# Shaping a minibinder against a bacterial nucleoside 2-deoxyribosyltransferase

Our starting design is a helical minibinder of 68 residues. Its third and fourth helices, and the loop between them, lie against a bacterial nucleoside 2-deoxyribosyltransferase. Every structure and outcome here is computed, and none has been measured.

Target: MNKETMKTIYLSGPIMDEHDGIAREWREQAKKLLGKKFRLLDPMRRAFRDREVDSANEIVEFDLQDVRDADIIIVNYSKPSIGTSMEIFYAAHDLGKFVVGFSPFSFKDCSPWMVKYCTKILPDLESACNYIDVHFG

Starting design: MNYEEVLELLNKYDTLEELKEQVKDFSKEELESVVEILREILFKSPDVAEFKAAPEFYMYVKKLAKER

Predicted structure:
Amino acid sequence: MNKETMKTIYLSGPIMDEHDGIAREWREQAKKLLGKKFRLLDPMRRAFRDREVDSANEIVEFDLQDVRDADIIIVNYSKPSIGTSMEIFYAAHDLGKFVVGFSPFSFKDCSPWMVKYCTKILPDLESACNYIDVHFG
Amino acid sequence: MNYEEVLELLNKYDTLEELKEQVKDFSKEELESVVEILREILFKSPDVAEFKAAPEFYMYVKKLAKER
């Protein structure tokens, strides 16, 4: 039977400190892998159509609202990012969200912050999406 | 409950509803202990398909502990 209400997933990862194509590609792949069963919140959907979104404050507030609206956070931690790290902290520490990180590093080589605040760390996007599909789909 | 007991619970019961029954009368402190153990189990589990109900059970027990 229908197990439950559709879960919402926020796609956290580097944007400002990353090549635009790289930042978009994994998010598009996540939508492809999970979009039939899950609502995905992609922060790049606000891709600066309004060039006069005047303050970092509004960008940050929109992103943090997405974190609040999500049930699950996918975190691309293949490289460190200040924004991503703050979103992980907010999601896990303040909100108790289910945080699935992916990183090419083994968990012994991951930042203590990732180890503490990710509920699960997996080696790549495909394994993170499969984990979510198996356990929440 | 200790670590091995929680593992046995996850091995014995495959559904969220069965797992919920096992903790329904737990105190806040007992639930918090289960939450910490579940977090460790989820983090360390090597097999994606292992303990299919455990992620949702973890979120349930966390919420229940908060409410109690």

The binder's third helix meets the target's Phe107 and the strand around Lys120, its loop passes Tyr131 and His135, and its fourth helix covers Phe98 and Phe136. Swapped residues are always the binder's, and numbers above 68 are always the target's.

## Across the interface

The first candidate has isoleucine in place of Leu42, methionine in place of Phe43, isoleucine in place of Val48 and tryptophan in place of Tyr58. Leu42 and Tyr58 touch Phe98, Phe43 meets Phe107, and Val48 meets Tyr131. Is binding impaired? Not at all; it is predicted to be enhanced, and this becomes the current lead. Ile42 and Met43 add contact with Thr119 and Lys120, while Trp58 extends to Gly96 and Lys97. Broader coverage probably helps, though no single swap can claim the credit.

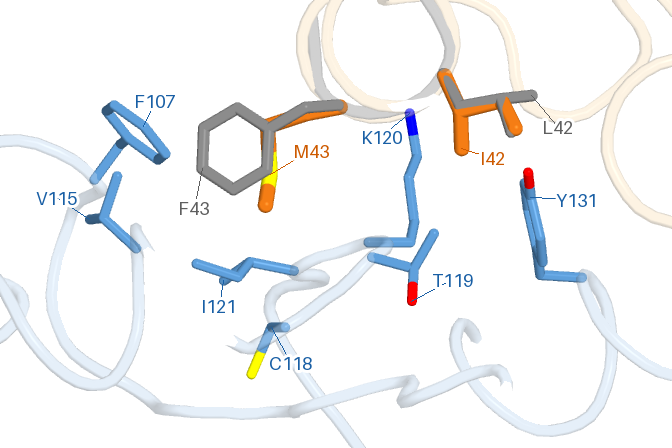
Methionine in place of Phe43 and isoleucine in place of Leu42 near Phe107 and Lys120, with old side chains gray, new ones orange and target residues blue. Only one of the repeated predictions is pictured each time, with dashes for its possible hydrogen bonds; the discussion ignores those that don't recur across predictions.

Arg39 hydrogen-bonds to the backbone of Val115, Lys116 and Cys118, Met43 spans Phe107 to Ile121, Ile48 touches Tyr131, and Lys52 touches His135. Would you expect glutamate, isoleucine, histidine and leucine in their respective places to push affinity up or down? Down, says the prediction, so the lead stays. Glu39 and His48 find no steady partner, and Ile43 reaches less far. Glutamate cannot donate hydrogen bonds to backbone carbonyls, which may explain part of the loss.

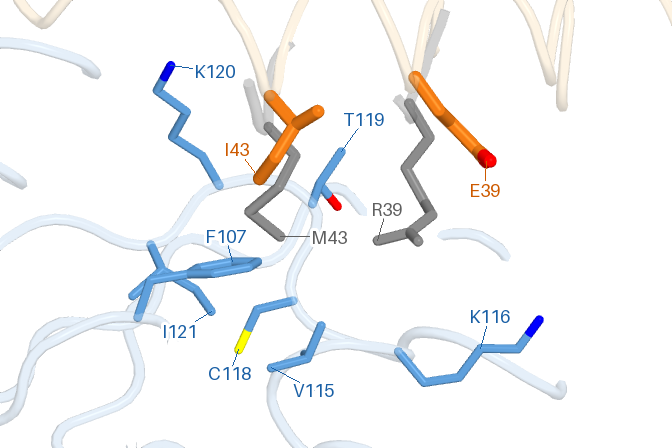
Isoleucine in place of Met43 and glutamate in place of Arg39, beside Phe107, Val115 and Cys118.

## The loop and fourth helix

Lys52 lies against Val134 and His135, and Pro55 sits among Phe98, Tyr131, His135 and Phe136. True or false: with glutamine in place of Lys52 and valine in place of Pro55, the binder no longer matches the lead? True; predicted binding is far poorer, and no reliable pose emerges. Proline may shape the start of the helix to fit these rings, but the two swaps cannot be separated.

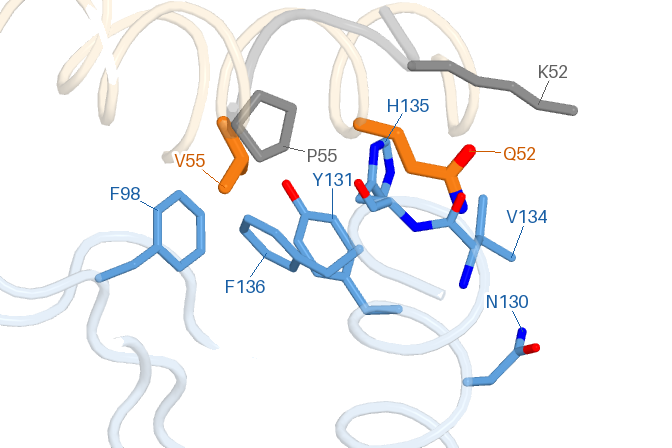
Valine in place of Pro55 and glutamine in place of Lys52, laid onto the lead's pose near Phe98 and His135.

Met59 touches Asp71, Phe98 and Phe136, while Lys62 rests on Gly96. Are histidine in place of Met59 and tyrosine in place of Lys62 tolerated? No, much of the predicted affinity is lost. Tyr62 stays on Gly96 and His59 bonds to its backbone, but His59 leaves both phenylalanines. A polar ring is probably a poor cover for that greasy patch.

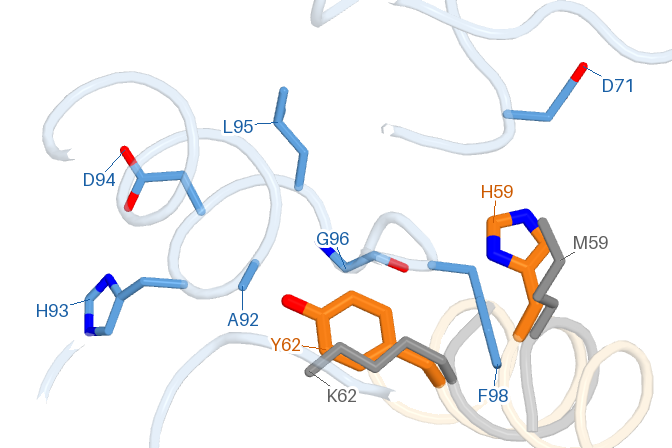
Tyrosine in place of Lys62 and histidine in place of Met59, near Gly96 and Phe98.

## Along the target's strand

Now take lysine in place of Arg39, asparagine in place of Ile42, tyrosine in place of Ser45 and arginine in place of Lys66. Arg39 bonds to the loop around Lys116, Ile42 and Ser45 to Lys120, and Lys66 to Asp94. Is the binder improved? It appears not; predicted binding holds about level, and the lead stays. Asn42 loses its nonpolar contacts, while Arg66 gains Leu95. The bonds to Lys120 survive, presumably because they use the binder's backbone.

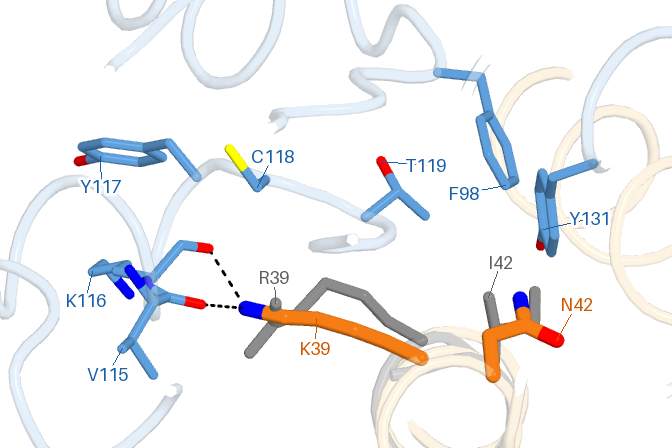
Lysine in place of Arg39 and asparagine in place of Ile42, near Phe98, Lys116 and Thr119.

Met43 lies along Cys118 to Ile121, and Ile48 against Tyr131. Weaker or stronger: the binder with glutamate in place of Met43 and tyrosine in place of Ile48? Weaker, in the model. Tyr48 keeps the old contacts, but Glu43 retains only Phe107. A charge on this largely nonpolar surface is the likelier culprit.

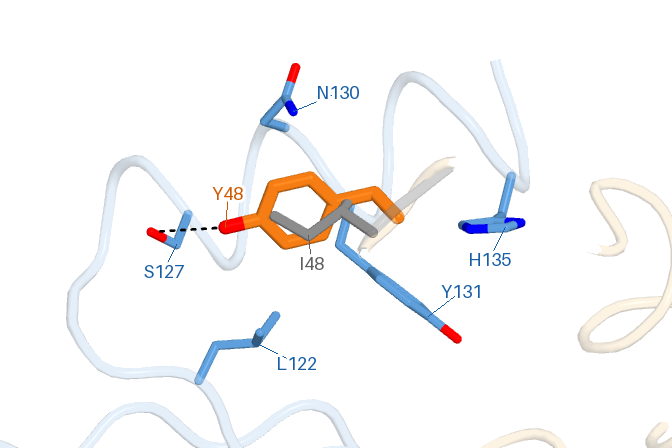
Tyrosine in place of Ile48, near Asn130, Tyr131 and His135.

Next come histidine in place of Arg39, asparagine in place of Ala49, isoleucine in place of Met59 and arginine in place of Lys66. Arg39 bonds to the Lys116 loop, Ala49 grazes Val134, Met59 covers Phe98 and Phe136, and Lys66 bonds to Asp94. Is binding impaired? No, it is predicted to improve, and all four swaps enter the lead. His39 leans on Lys116 and Thr119 and bonds to Cys118, Ile59 keeps both phenylalanines, and Arg66 adds Leu95. Asn49 still only brushes Val134. A snugger overall fit may be responsible.

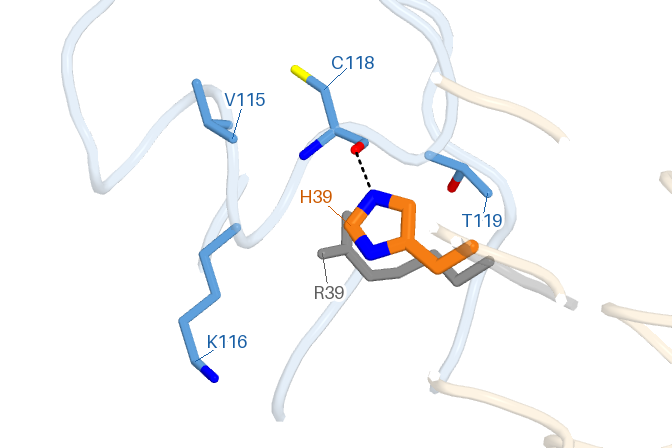
Histidine in place of Arg39, beside Lys116, Cys118 and Thr119.

His39 now bonds to Cys118, and Ser45 to Lys120. What is your view: do lysine in place of His39 and threonine in place of Ser45 move affinity up or down? Neither way, the prediction suggests, so the lead is unchanged. Lys39 bonds to the backbone of Val115 and Lys116 instead, and Thr45 keeps its bond. One hydrogen-bond donor seems able to stand in for another at 39.

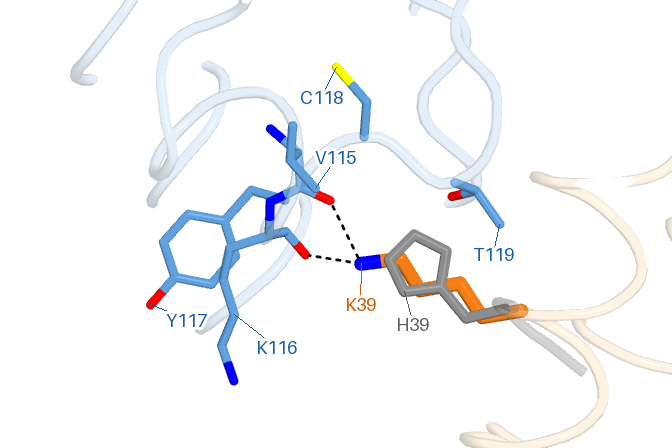
Lysine in place of His39, beside Val115, Lys116 and Thr119.

## Both helices

Consider tyrosine in place of both His39 and Met43, leucine in place of Pro55 and methionine in place of Lys62. The old residues touch Thr119, Phe107, Phe98 and Gly96, respectively. True or false: this candidate binds less well than the lead? True, and by a wide predicted margin, with no trustworthy pose. Losing Pro55 again accompanies a collapse, though the bulky tyrosines could also contribute.

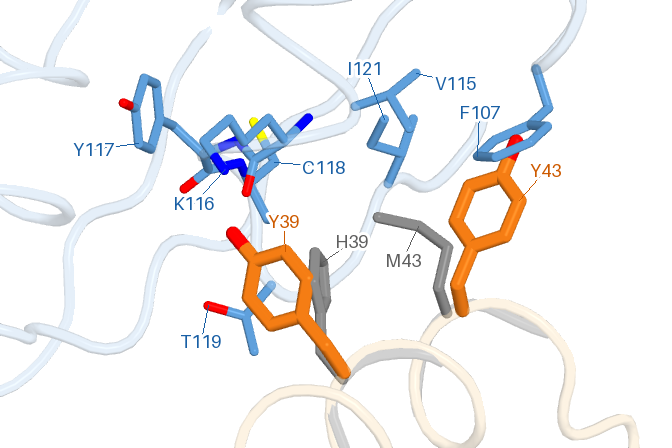
Tyrosine in place of both Met43 and His39, laid onto the lead's pose near Phe107 and Thr119.

Return to lysine in place of His39 and threonine in place of Ser45, beside Cys118 and Lys120. Add glutamine in place of Ala53, which has no steady partner, and methionine in place of Ile59, which covers Phe98 and Phe136. Are these tolerated? Yes, with predicted affinity about unchanged, and the lead stays. Gln53 finds no partner either, and Met59 keeps both rings, so either nonpolar chain seems to serve at 59.

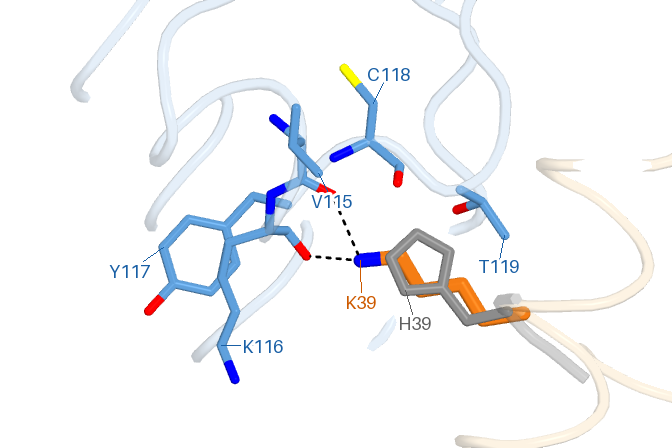
Lysine in place of His39, with Val115, Lys116 and Cys118 nearby.

Trp58 spreads over Gly96, Lys97, Phe98 and Thr119, and Lys62 touches Gly96. Is the binder improved by threonine in place of Trp58 and serine in place of Lys62? It appears not; predicted binding worsens sharply. Thr58 reaches only Phe98, and Ser62 scarcely meets Gly96. These short chains probably leave too much surface uncovered.

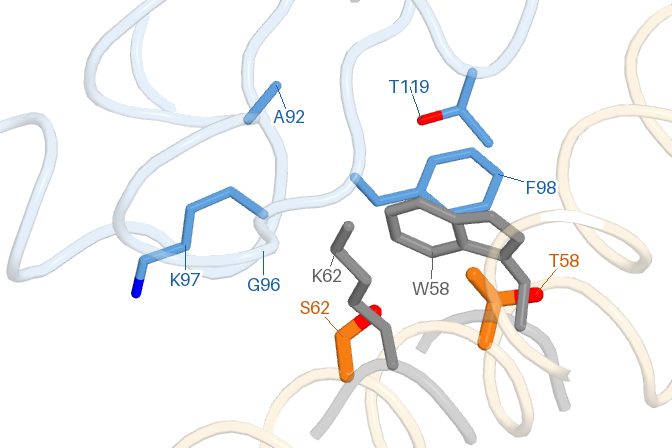
Threonine in place of Trp58 and serine in place of Lys62, near Gly96, Lys97 and Phe98.

Try lysine in place of His39, glutamate in place of Ile48, leucine in place of Glu56 and phenylalanine in place of Trp58. His39 and Trp58 flank Thr119, Ile48 touches Tyr131 and Val134, and Glu56 forms a salt bridge with the target's Lys7. Weaker or stronger? Much weaker, by prediction. Glu48 trades its nonpolar contacts for a bond to Asn130, Leu56 loses the bridge, and Phe58 misses Gly96 and Lys97. Lys39 has been tolerated before, so suspicion falls on the others.

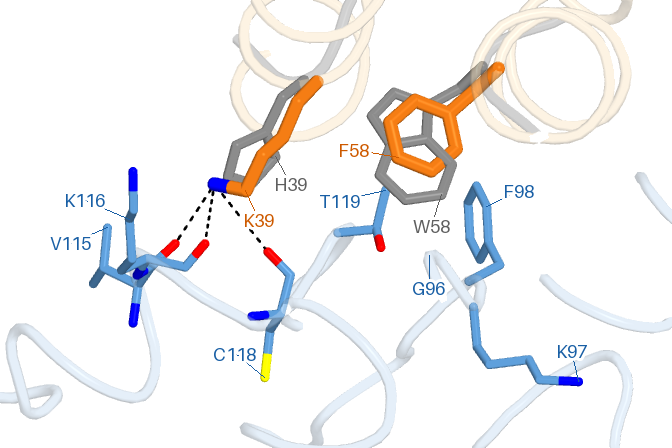
Lysine in place of His39 and phenylalanine in place of Trp58, near Phe98, Lys116 and Thr119.

## Around Phe107, Lys120 and His135

Lys44 has no steady partner, while Glu56 touches Phe136 and pairs with the target's Lys7. Is binding impaired by glutamate in place of Lys44 and glutamine in place of Glu56? On the contrary, it is predicted to strengthen, and the lead takes both. Glu44 meets Phe107, and Gln56 bonds to the backbone of His135. Either could help, and the Lys7 bridge looks dispensable.

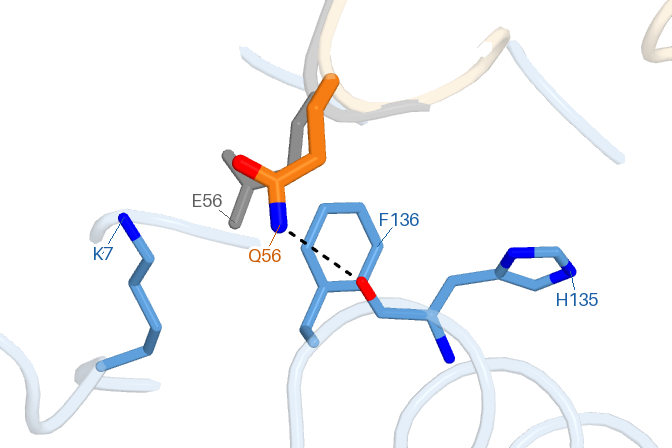
Glutamine in place of Glu56, near the target's Lys7, His135 and Phe136.

Ile42 touches Phe98 and Thr119, and both it and Ser45 bond to Lys120. Where would you say glutamine in place of each sends affinity? Far down, in the prediction. The backbone bonds remain, but Gln42 loses the nonpolar contacts. So did Asn42 in a candidate that held level, so contacts alone do not explain this drop.

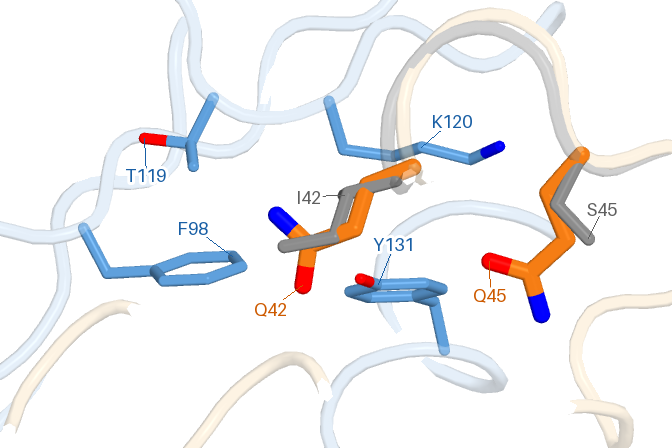
Glutamine in place of both Ile42 and Ser45, near Phe98, Thr119 and Lys120.

Phe51 only skims His135, and Gln56 bonds to its backbone. True or false: with glutamate in place of Phe51 and arginine in place of Gln56, the binder falls behind the lead? False; it is predicted to bind better and becomes the lead. Glu51 forms a salt bridge with Lys120 and a hydrogen bond with Tyr131, while Arg56 keeps only Phe136. The new charge pair is a plausible cause.

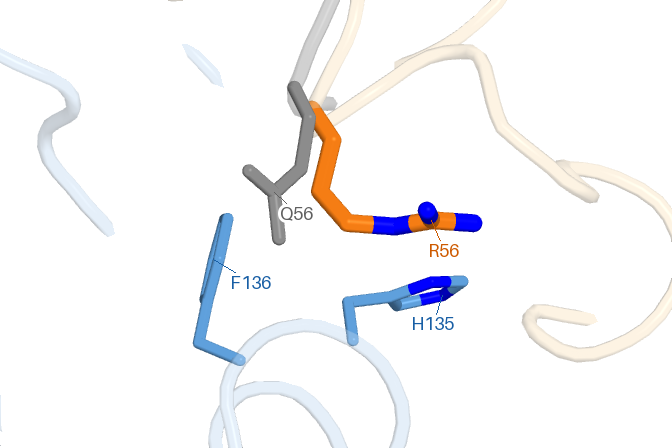
Arginine in place of Gln56, beside His135 and Phe136.

Ile42 and Ile59 touch Phe98, Met43 meets Phe107, and Arg66 bonds to Asp94. Are methionine in place of Ile42, phenylalanine in place of both Met43 and Ile59, and leucine in place of Arg66 tolerated? No, predicted affinity falls steeply. Most contacts persist, but Leu66 loses Asp94 and Gly96, and Glu44 leaves Phe107. Those losses, or crowding by the new rings, may be to blame.

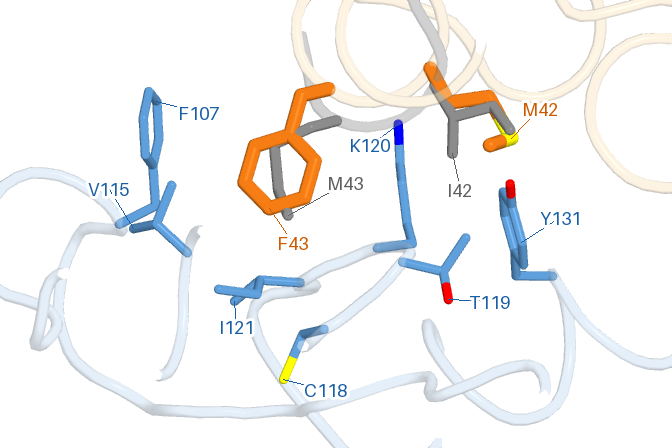
Phenylalanine in place of Met43 and methionine in place of Ile42, near Phe107, Thr119 and Ile121.

## What this target wants

The best design is the lead carrying Glu51 and Arg56, predicted to bind far better than the start, with a confidently modelled interface.

Final design: MNYEEVLELLNKYDTLEELKEQVKDFSKEELESVVEILHEIIMESPDINEEKAAPRFWIYVKKLARER

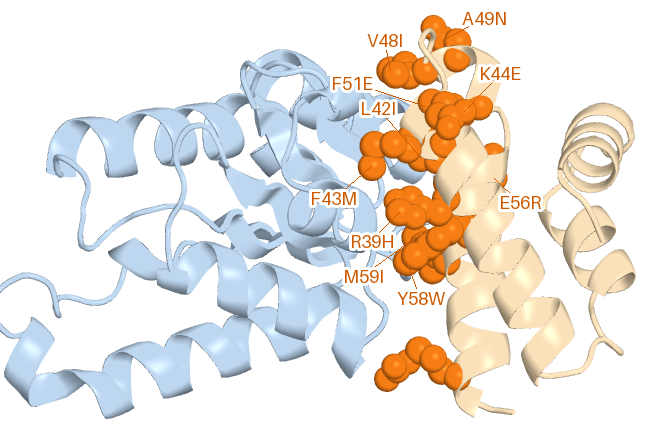
The whole final complex, with the target pale blue, the binder pale orange and side chains that differ from the start as orange spheres.

The predictions favor a nonpolar core: isoleucine at 42 and 48, methionine at 43, proline at 55, tryptophan at 58, and isoleucine or methionine at 59. These cover the target's Phe98, Phe107, Ile121, Tyr131 and Phe136, with Lys62 resting on Gly96.

Around that core, they favor a donor such as histidine or lysine at 39, glutamate at 51 facing Lys120, and arginine or lysine at 66 for Asp94. Backbone bonds from 42 and 45 to Lys120, and from 48 to His135, persist through many swaps.

They disfavor glutamate at 39, 43 or 48, replacing Pro55, shrinking Trp58, rings at 59, and glutamine at both 42 and 45. Since every swap came with others, these preferences remain inferences.